# Editing a nanobody against a cupin domain protein

A proline on one of the target's loops sits where the nanobody's CDR1, CDR3 and framework converge. The target is a cupin domain protein from the Terrabacteria group. Every structure and effect described here comes from computation, with nothing measured at the bench.

Target sequence: MSTPDLHALDSAVQYLLSQQSFTAALTRLRIELASSTATFVWETVDLASLPINLPDEIKSGWIFHLRRDVPSGAHYHPNSVQHMTLVRGGGLAIIGGESRLTTSFNSPRPLEDRWLVIERGVPHEFIPEGEDMTVVSFHTCGPQELEEIACDTGWMRHYEGPNA

Starting nanobody: QVQLVESGGGLVQAGGSLRLSCAASGFTVSINNMYWYRQAPGKEREWVAAILSNGGLTRYADSVKGRFTISRDNAKNTVYLQMNSLKPEDTAVYYCNVALWREGEGYVAYWGQGTQVTVSA

This is the structural model for those sequences.
């Protein structure tokens, strides 16, 4: 994805963060995580509600909320490229066998440093440190089509839709 | 049943060494990323080291780089943390940890009971 395309995604996140609907979503996710044993929970973003023209390949938007101080679970997406930025918290990202510290959306660093692009089939796992991590992600497949394959078992799930 | 059992902690003087062990059962160490965390009194639990399933690559927190080494013995289903040049700041309960897929729940983090490491000045 080119730099102009990341700029569009970045603008969409700036808009999203200003909305009461985002604050409401984050509140629901915090409550859900607190009552769960899962390492992360999520909600979809209504792309039609965003006043930004997104790149054509972007088909779904997501808010992921990851439990602090535990690894998130290693998985990959065989059918999507993930474009993500960190809007709360921080920690370590392990992507394709390499690690880096995450860079916040609100950081003054260049756009390319604040966004992570994870190619199809690339394993990834996050380690939130000190506080829960909140991520906004854009995927190149629809919300009911996004596949997640667990690295440890090979088990596939969907996050949304009748096969979830 | 998933179990993680840490051992090898104790009291040691600054500059000394300890080797921690984490015996795992109910899952296979070699195909999972495995982690050590620690928690000092009054502090949040923090990540210390990782050994990755792909080729056994290792990663370390900056505070322990060059002093700690994570390793594993796949035949024994066990992960180790060799701690050298210990400092009083390393005093903590040390935990090994893994996140595993559980049908119906998603990913779930599993912890051992921890082993105490105390480093005296």
């Amino acid at each position: 994805m080119s730099t102009p395309d990341l700029h569009a995604l970045d603008s969409a996140v700036q808009y999203l963060l200003s909305q009461q609907s985002f604050t409401a979503a984050l509140t629901r996710l915090r409550i859900e995580l607190a009552s769960s044993t899962a390492t992360f929970v999520w909600e979809t973003v209504d792309l039609a509600s965003l006043p930004i023209n997104l790149p054509d390949e972007i088909k779904s938007g997501w808010i992921f909320h990851l439990r602090r101080d535990v690894p998130s679970g290693a998985h990959y997406h065989p059918n999507s490229v993930q474009h993500m930025t960190l809007v709360r918290g921080g920690g370590l990202a392990i992507i394709g066998g390499e690690s880096r510290l995450t860079t916040s959306f609100n950081s003054p660093r260049p756009l390319e440093d604040r966004w992570l692009v994870i190619e199809r089939g690339v394993p990834h796992e996050f380690i939130p440190e000190g506080e829960d991590m909140t991520v906004v992600s854009f995927h190149t497949c629809g919300p009911q089509e996004l596949e997640e394959i667990a690295c440890d078992t090979g088990w596939m799930r969907h996050y949304e839709g009748p096969n979830a | 049943q998933v179990q993680l059992v840490e051992s090898g902690g104790g009291l040691v003087q600054a500059g000394g060494s300890l080797r921690l062990s984490c015996a795992a059962s109910g899952f296979t160490v070699s195909i999972n990323n495995m982690y050590w965390y620690r928690q000092a009194p009054g502090k949040e639990r923090e990540w210390v080291a990782a050994i990755l399933s792909n080729g056994g690559l290792t990663r370390y927190a900056d505070s322990v780089k060059g002093r700690f080494t994570i390793s594993r013995d796949n035949a024994k289903n066990t992960v180790y943390l060799q701690m050298n040049s210990l400092k009083p700041e390393d005093t903590a309960v040390y935990y090994c940890n893994v996140a595993l897929w559980r049908e119906g729940e998603g990913y779930v983090a599993y912890w051992g009971q921890g082993t105490q490491v105390t480093v005296s000045a």

Numbering runs sequentially along each chain and follows no antibody scheme. Each design is made from, and compared with, the reference: the best design so far, initially the starting nanobody.

## Design 1

In CDR1, binder N33 hydrogen-bonds to target E125. Does N to H at position 33 raise binding?

Prediction: It doesn't; it lowers it sharply. Histidine rests against target I94 and E125 but makes no hydrogen bond, which suggests that the small amide's polar contact is worth more than added packing.

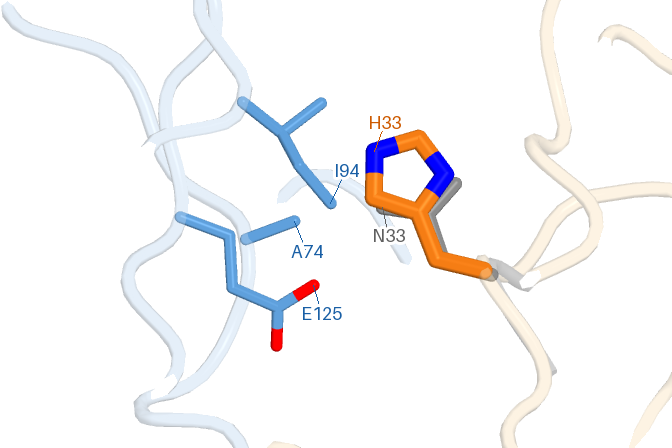
N to H at position 33 near target A74, I94 and E125, with the old side chain gray, the new one orange and target residues blue. Throughout, dashed lines are the polar contacts of just the one model drawn; some don't hold up in repeat predictions, and the text doesn't count them.

## Design 2

Binder Y35, in CDR1, lies against target P71, I94, E125 and I127 and hydrogen-bonds to E125. Binder L57, in CDR2, grazes target G97. With Y to H at position 35 and L to D at position 57, how does binding compare with the reference?

Prediction: It is much weaker. No reliable bound arrangement emerges, and this pair alone cannot show which edit is responsible.

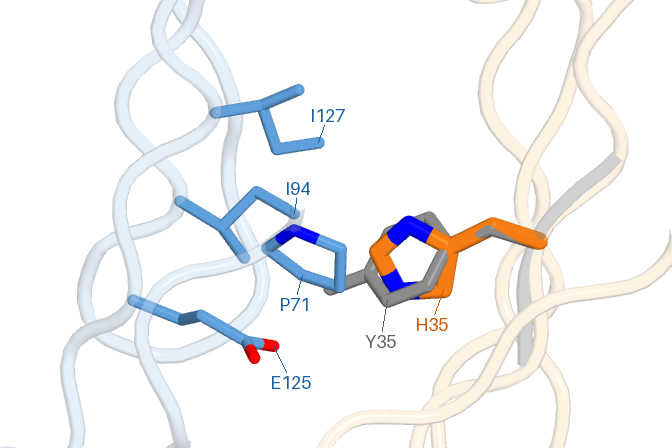
Y to H at position 35, overlaid on the reference pose beside target P71, I94, E125 and I127.

## Design 3

Now binder L57 stays, and only Y35, with its packing and its bond to target E125, changes. Is binding tighter or looser after Y to H at position 35?

Prediction: Far looser. The binder again cannot be placed with confidence, so this edit is damaging by itself. Histidine is probably too short and polar to cover the hydrophobic patch while reaching target E125.

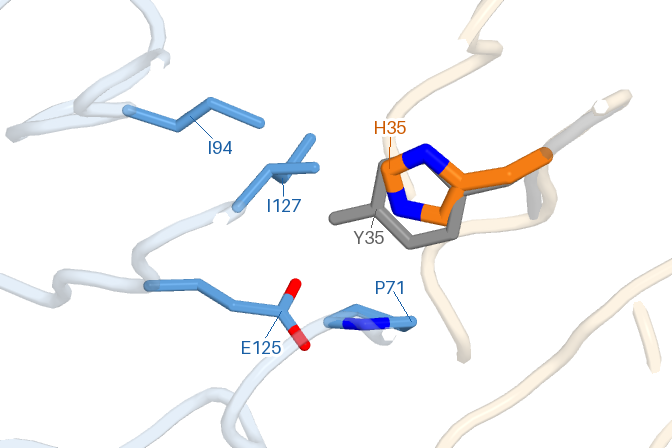
Y to H at position 35 alone, overlaid on the reference pose with target P71, I94, E125 and I127.

## Design 4

In CDR3, binder A99 sets its methyl group against target P71. Does A to R at position 99 make the binder less effective?

Prediction: Yes, much less effective. There is no trustworthy pose to inspect, but a long, charged side chain plausibly lacks room where alanine fits.

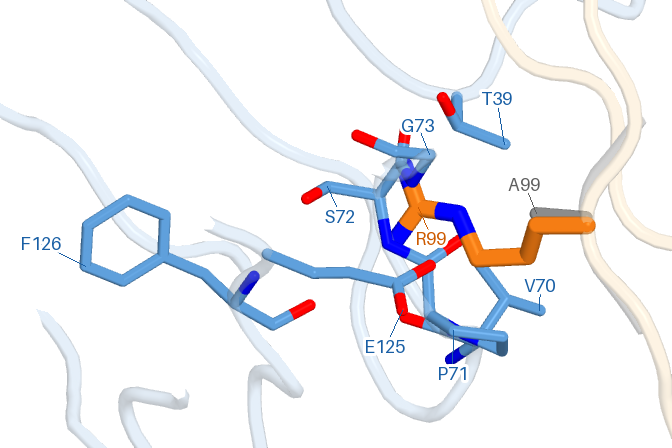
A to R at position 99, superimposed on the reference pose near target P71, S72, G73 and E125.

## Design 5

Binder N32, in CDR1, only brushes target D152. If a variant with N to D at position 32 were built, would it beat the reference?

Prediction: Probably not; it would fall short. The edit puts a negative charge near that of target D152. Repulsion may contribute, or the position may simply suit a small, neutral side chain.

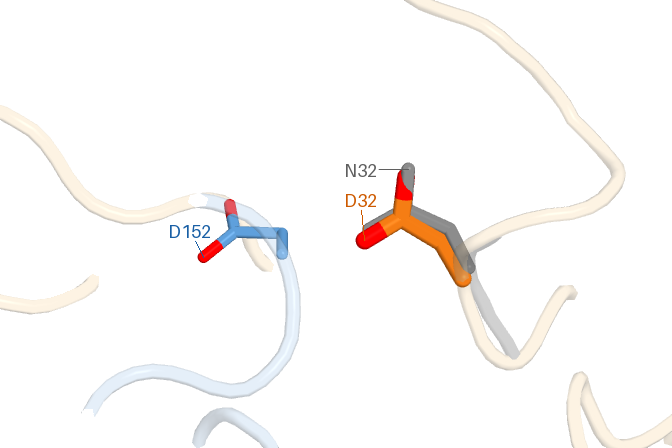
N to D at position 32, beside target D152.

## Design 6

In CDR3, binder W101 contacts target A150, T153, W155 and R157 and makes a backbone hydrogen bond to D152. Binder E105 skims target T37 and A38. Do W to R at position 101 and E to G at position 105 raise binding?

Prediction: They do, and both enter the reference. Binder R101 forms a salt bridge with target E148 and still lies against A150, W155 and R157, despite sharing R157's charge. Binder G105 grazes target R157. Elsewhere, binder E103 gains contact with target W155, while binder Y107 loses target E148 and A150. The gain cannot be assigned to either edit alone.

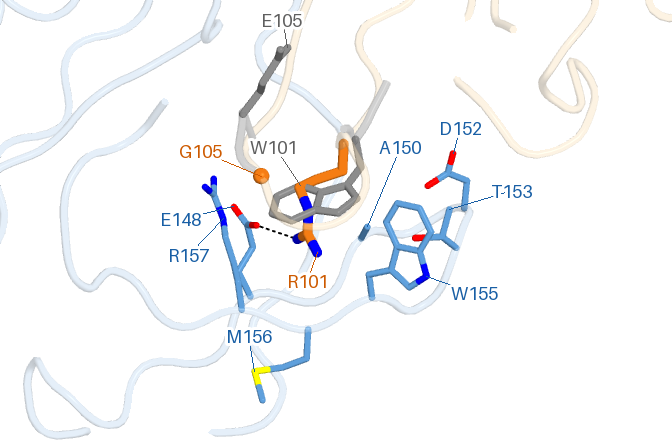
W to R at position 101 and E to G at position 105, with target E148, A150, W155 and R157.

## Design 7

Binder G105 has only that glancing contact with target R157. How does a variant with G to P at position 105 bind compared with the reference?

Prediction: It binds more tightly and becomes the reference. Proline just reaches target T37 and A38, and binder Y107 regains target E148 and A150. Since proline restricts the backbone, it may help by holding CDR3 in a favorable shape.

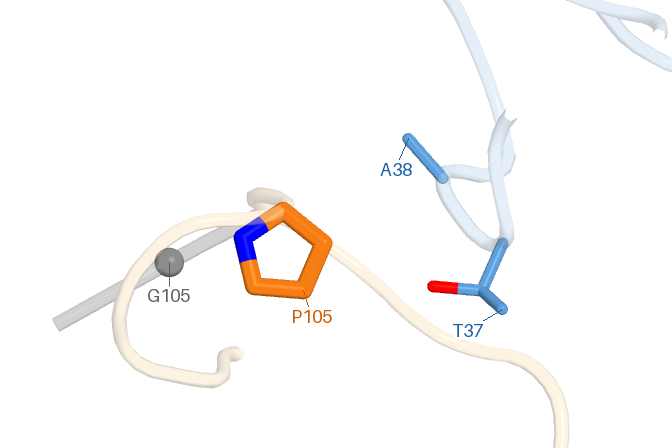
G to P at position 105 near target T37 and A38, with the earlier binder laid onto the new pose.

## Design 8

Binder L100, in CDR3, leans on target D152. Is binding tighter or looser after L to N at position 100?

Prediction: Much looser, with no dependable pose. Leucine's modest contact hardly explains so large a loss; it may also support the loop's own structure.

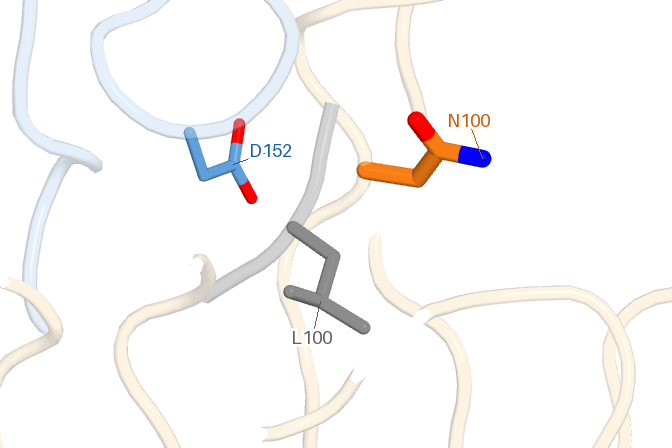
L to N at position 100, next to target D152.

## Design 9

Binder N32 lightly touches target D152, as binder P105 does target T37 and A38. Do N to R at position 32 and P to G at position 105 make the binder less effective?

Prediction: Yes, far less effective. Binder R32 packs against target D152 and forms a salt bridge with it, G105 brushes target R157, and binder Y107 loses its packing on target E148. Undoing the proline probably accounts for some of the loss. Arginine's own effect is not isolated, but its salt bridge does not rescue the pair.

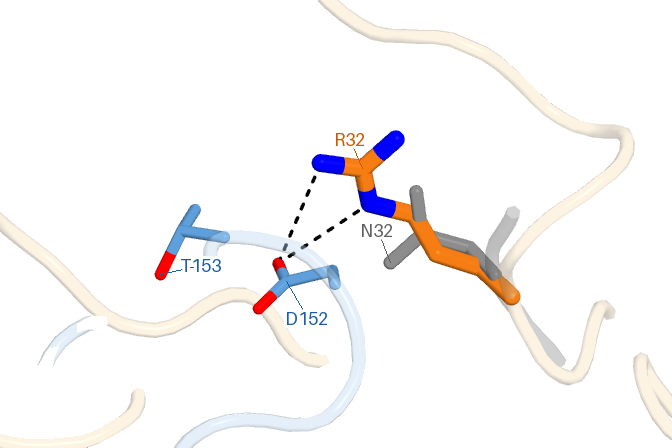
N to R at position 32, with target D152 and T153.

## Design 10

In CDR3, binder Y107 nestles among target T39, F40, G73, H75, E148 and A150. It hydrogen-bonds to target E148 and pairs backbone to backbone with T39. If built, would a variant with Y to V at position 107 outdo the reference?

Prediction: Probably not; it would fall far short. Valine keeps the backbone bond and packing with target T39 but nothing else, apparently leaving the ring's pocket unfilled.

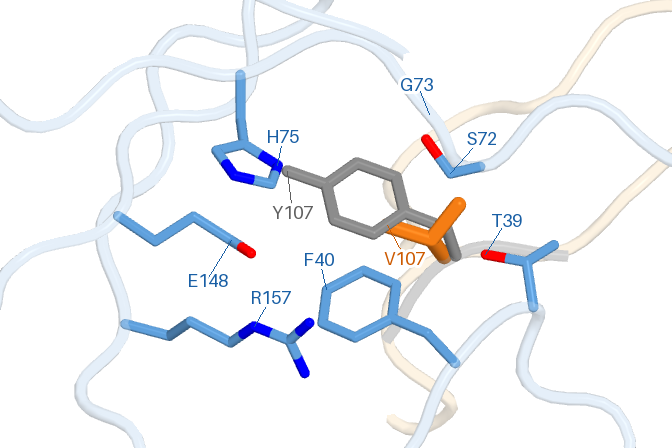
Y to V at position 107, among target T39, F40, G73, H75 and E148.

## Design 11

Binder N97, at the start of CDR3, rests on target P71. Does N to L at position 97 raise binding?

Prediction: It does, and the edit joins the reference. Leucine covers target V70 as well as P71. In the binder's framework, Y37 now reaches target V70 and R45 hydrogen-bonds to the backbone of target D69. A nonpolar side chain likely matches this valine and proline surface better than an amide does.

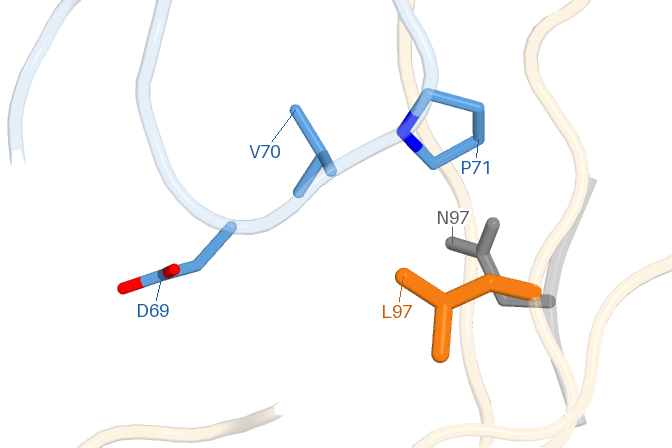
N to L at position 97, beside target D69, V70 and P71.

## Design 12

Binder R59, in CDR2, touches and hydrogen-bonds to target S99, while binder A109, in CDR3, sits on target V70. With R to N at position 59 and A to W at position 109, how does binding compare with the reference?

Prediction: It is much weaker. Binder N59 keeps a hydrogen bond to target S99, and W109 spreads over target T37, T39, R67 and V70. However, binder W111 loses target V70 and binder I31 loses target D152. The bulky tryptophan may shift the binder, though the two edits are not separated.

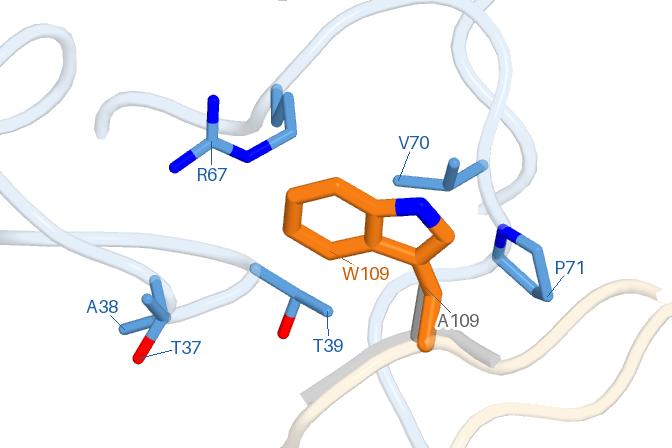
A to W at position 109, with target T37, T39, R67 and V70.

## Design 13

The reference still has R59 against target S99. Is binding tighter or looser after R to K at position 59?

Prediction: Neither, really, so arginine stays. Lysine contacts target E98 and S99, forms a salt bridge with E98 and hydrogen-bonds to the backbone of G97. Such bonds compete with water, which may be why they bring no net gain.

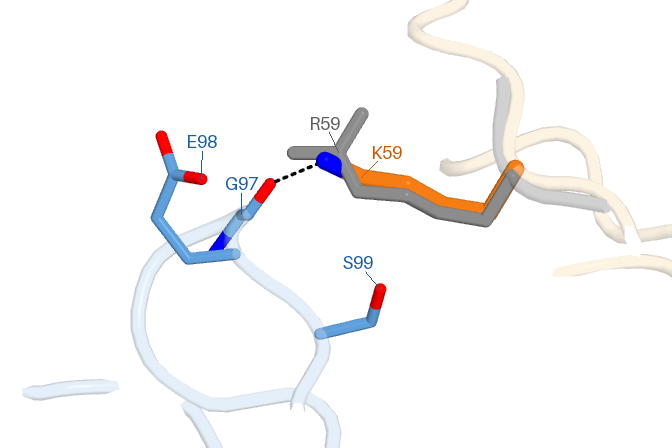
R to K at position 59, alongside target G97, E98 and S99.

## Design 14

Binder R101 pairs its charge with target E148 and lies against A150, W155 and R157. Does R to H at position 101 make the binder less effective?

Prediction: No; it is about equally effective, and the reference keeps arginine. Histidine retains target A150 and W155 and the backbone bond to D152. It gives up both the salt bridge and the like-charge approach to target R157, changes that may cancel.

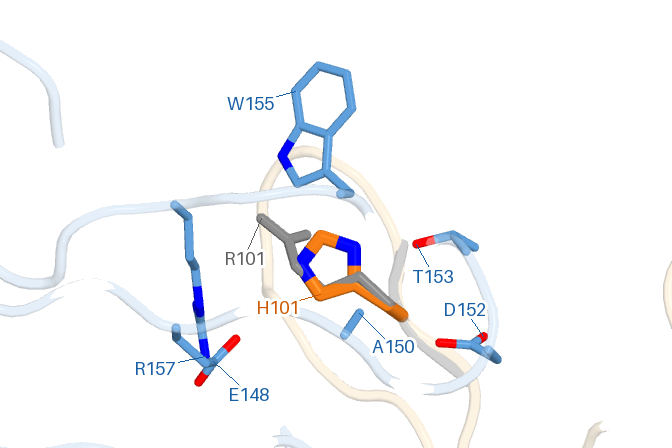
R to H at position 101, near target E148, A150, D152, W155 and R157.

## Design 15

In the current reference, binder L100 only grazes target D152, while binder Y107 fills its pocket and hydrogen-bonds to the backbone of target A74. Would a variant built with L to W at position 100 and Y to L at position 107 beat the reference?

Prediction: Probably not; it would trail far behind. Its placement on the target is uncertain. Both positions have already been sensitive to single edits, so either could be responsible.

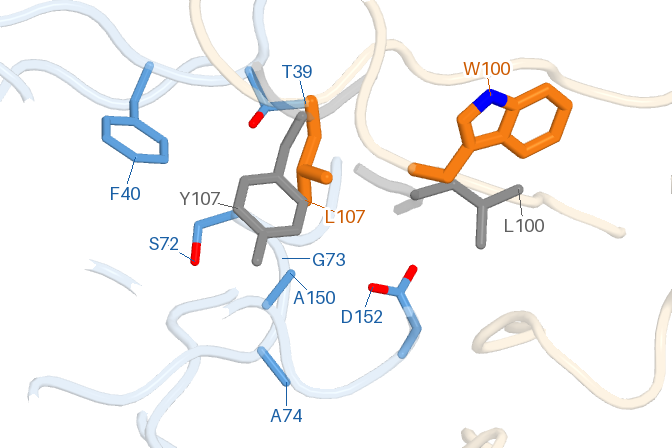
L to W at position 100 and Y to L at position 107, with target T39, F40, A74 and D152.

## Design 16

Binder Y107 stretches from target T39 and F40 to H75, E148 and A150. Does Y to N at position 107 raise binding?

Prediction: It doesn't; it lowers it. Asparagine keeps the backbone bond to target T39, touches T39 and G73, and hydrogen-bonds to the backbone of S72. That new bond may partly offset the missing ring, something valine's side chain cannot do.

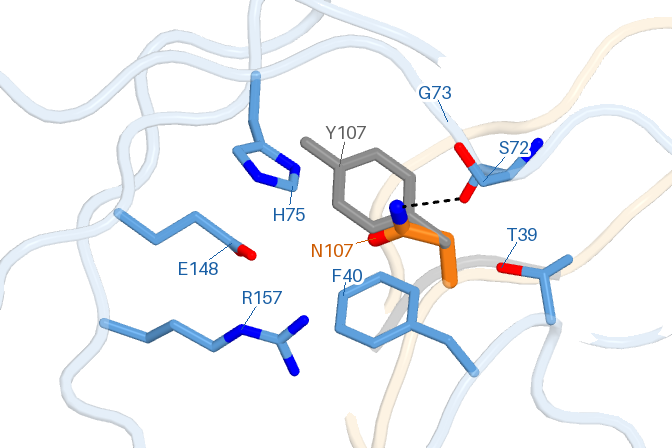
Y to N at position 107, among target T39, F40, S72, G73 and H75.

## Design 17

Binder N32 remains in faint contact with target D152. How does a variant with N to Y at position 32 bind compared with the reference?

Prediction: It binds more weakly. Tyrosine makes fuller contact with target D152, so the contacts do not explain the decline.

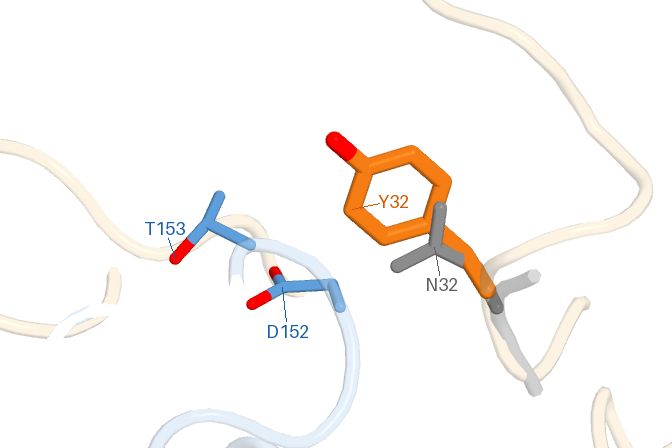
N to Y at position 32, next to target D152 and T153.

## Design 18

Binder L100 scarcely reaches target D152. Is binding tighter or looser after L to F at position 100?

Prediction: Far looser, and no convincing pose is found. Because polar and aromatic replacements both fare poorly, leucine's particular shape may matter as well as its hydrophobicity.

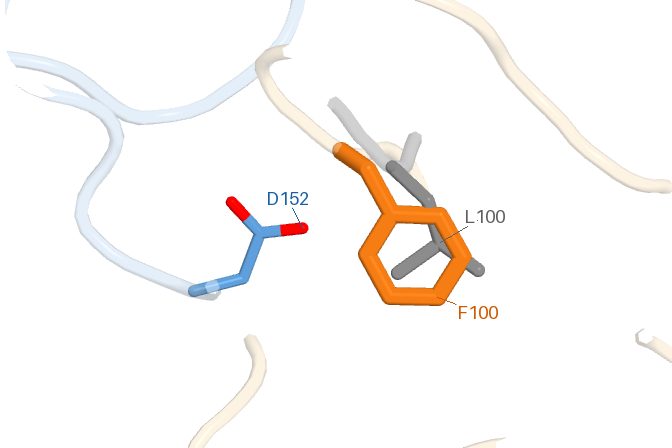
L to F at position 100, overlaid on the reference pose beside target D152.

## The final design

The best overall is design 11, which carries N to L at position 97, W to R at position 101 and E to P at position 105. It is predicted to bind far better than the starting nanobody, with a confidently modelled interface.

Final sequence: QVQLVESGGGLVQAGGSLRLSCAASGFTVSINNMYWYRQAPGKEREWVAAILSNGGLTRYADSVKGRFTISRDNAKNTVYLQMNSLKPEDTAVYYCLVALRREGPGYVAYWGQGTQVTVSA

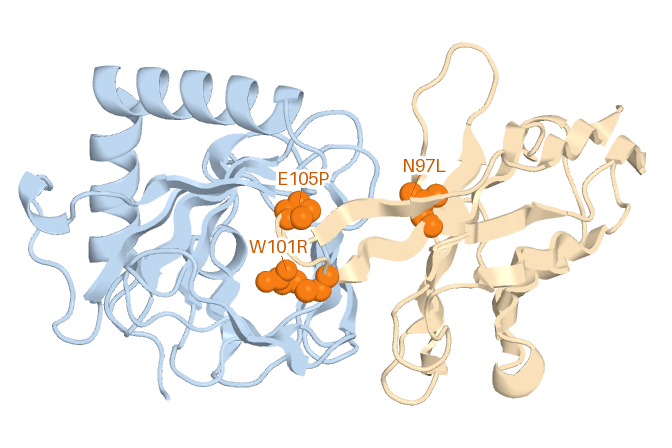
The whole final complex, with the target pale blue, the binder pale orange and side chains that differ from the start as orange spheres.

## What this target wants from a binder

The predictions favor tyrosine anchors at binder positions 35 and 107. The first covers target P71, I94 and I127 and bonds to E125, assisted by binder N33. The second fills the pocket around target F40, G73 and H75. Against target V70 and P71, they favor nonpolar side chains of modest size: leucine at binder position 97, alanine at 99 and, less certainly, alanine at 109.

Binder L100 and P105 are favored despite little contact, probably because they shape CDR3. There is more freedom at binder position 59, which accepts arginine or lysine, and at 101, where arginine or histidine lies against target A150 and W155.

The predictions argue against shrinking either tyrosine, crowding position 99, or replacing binder N32, N33 or L100. They also caution against judging an edit by its added contacts, since a new salt bridge or a larger ring can accompany flat or weaker predicted binding.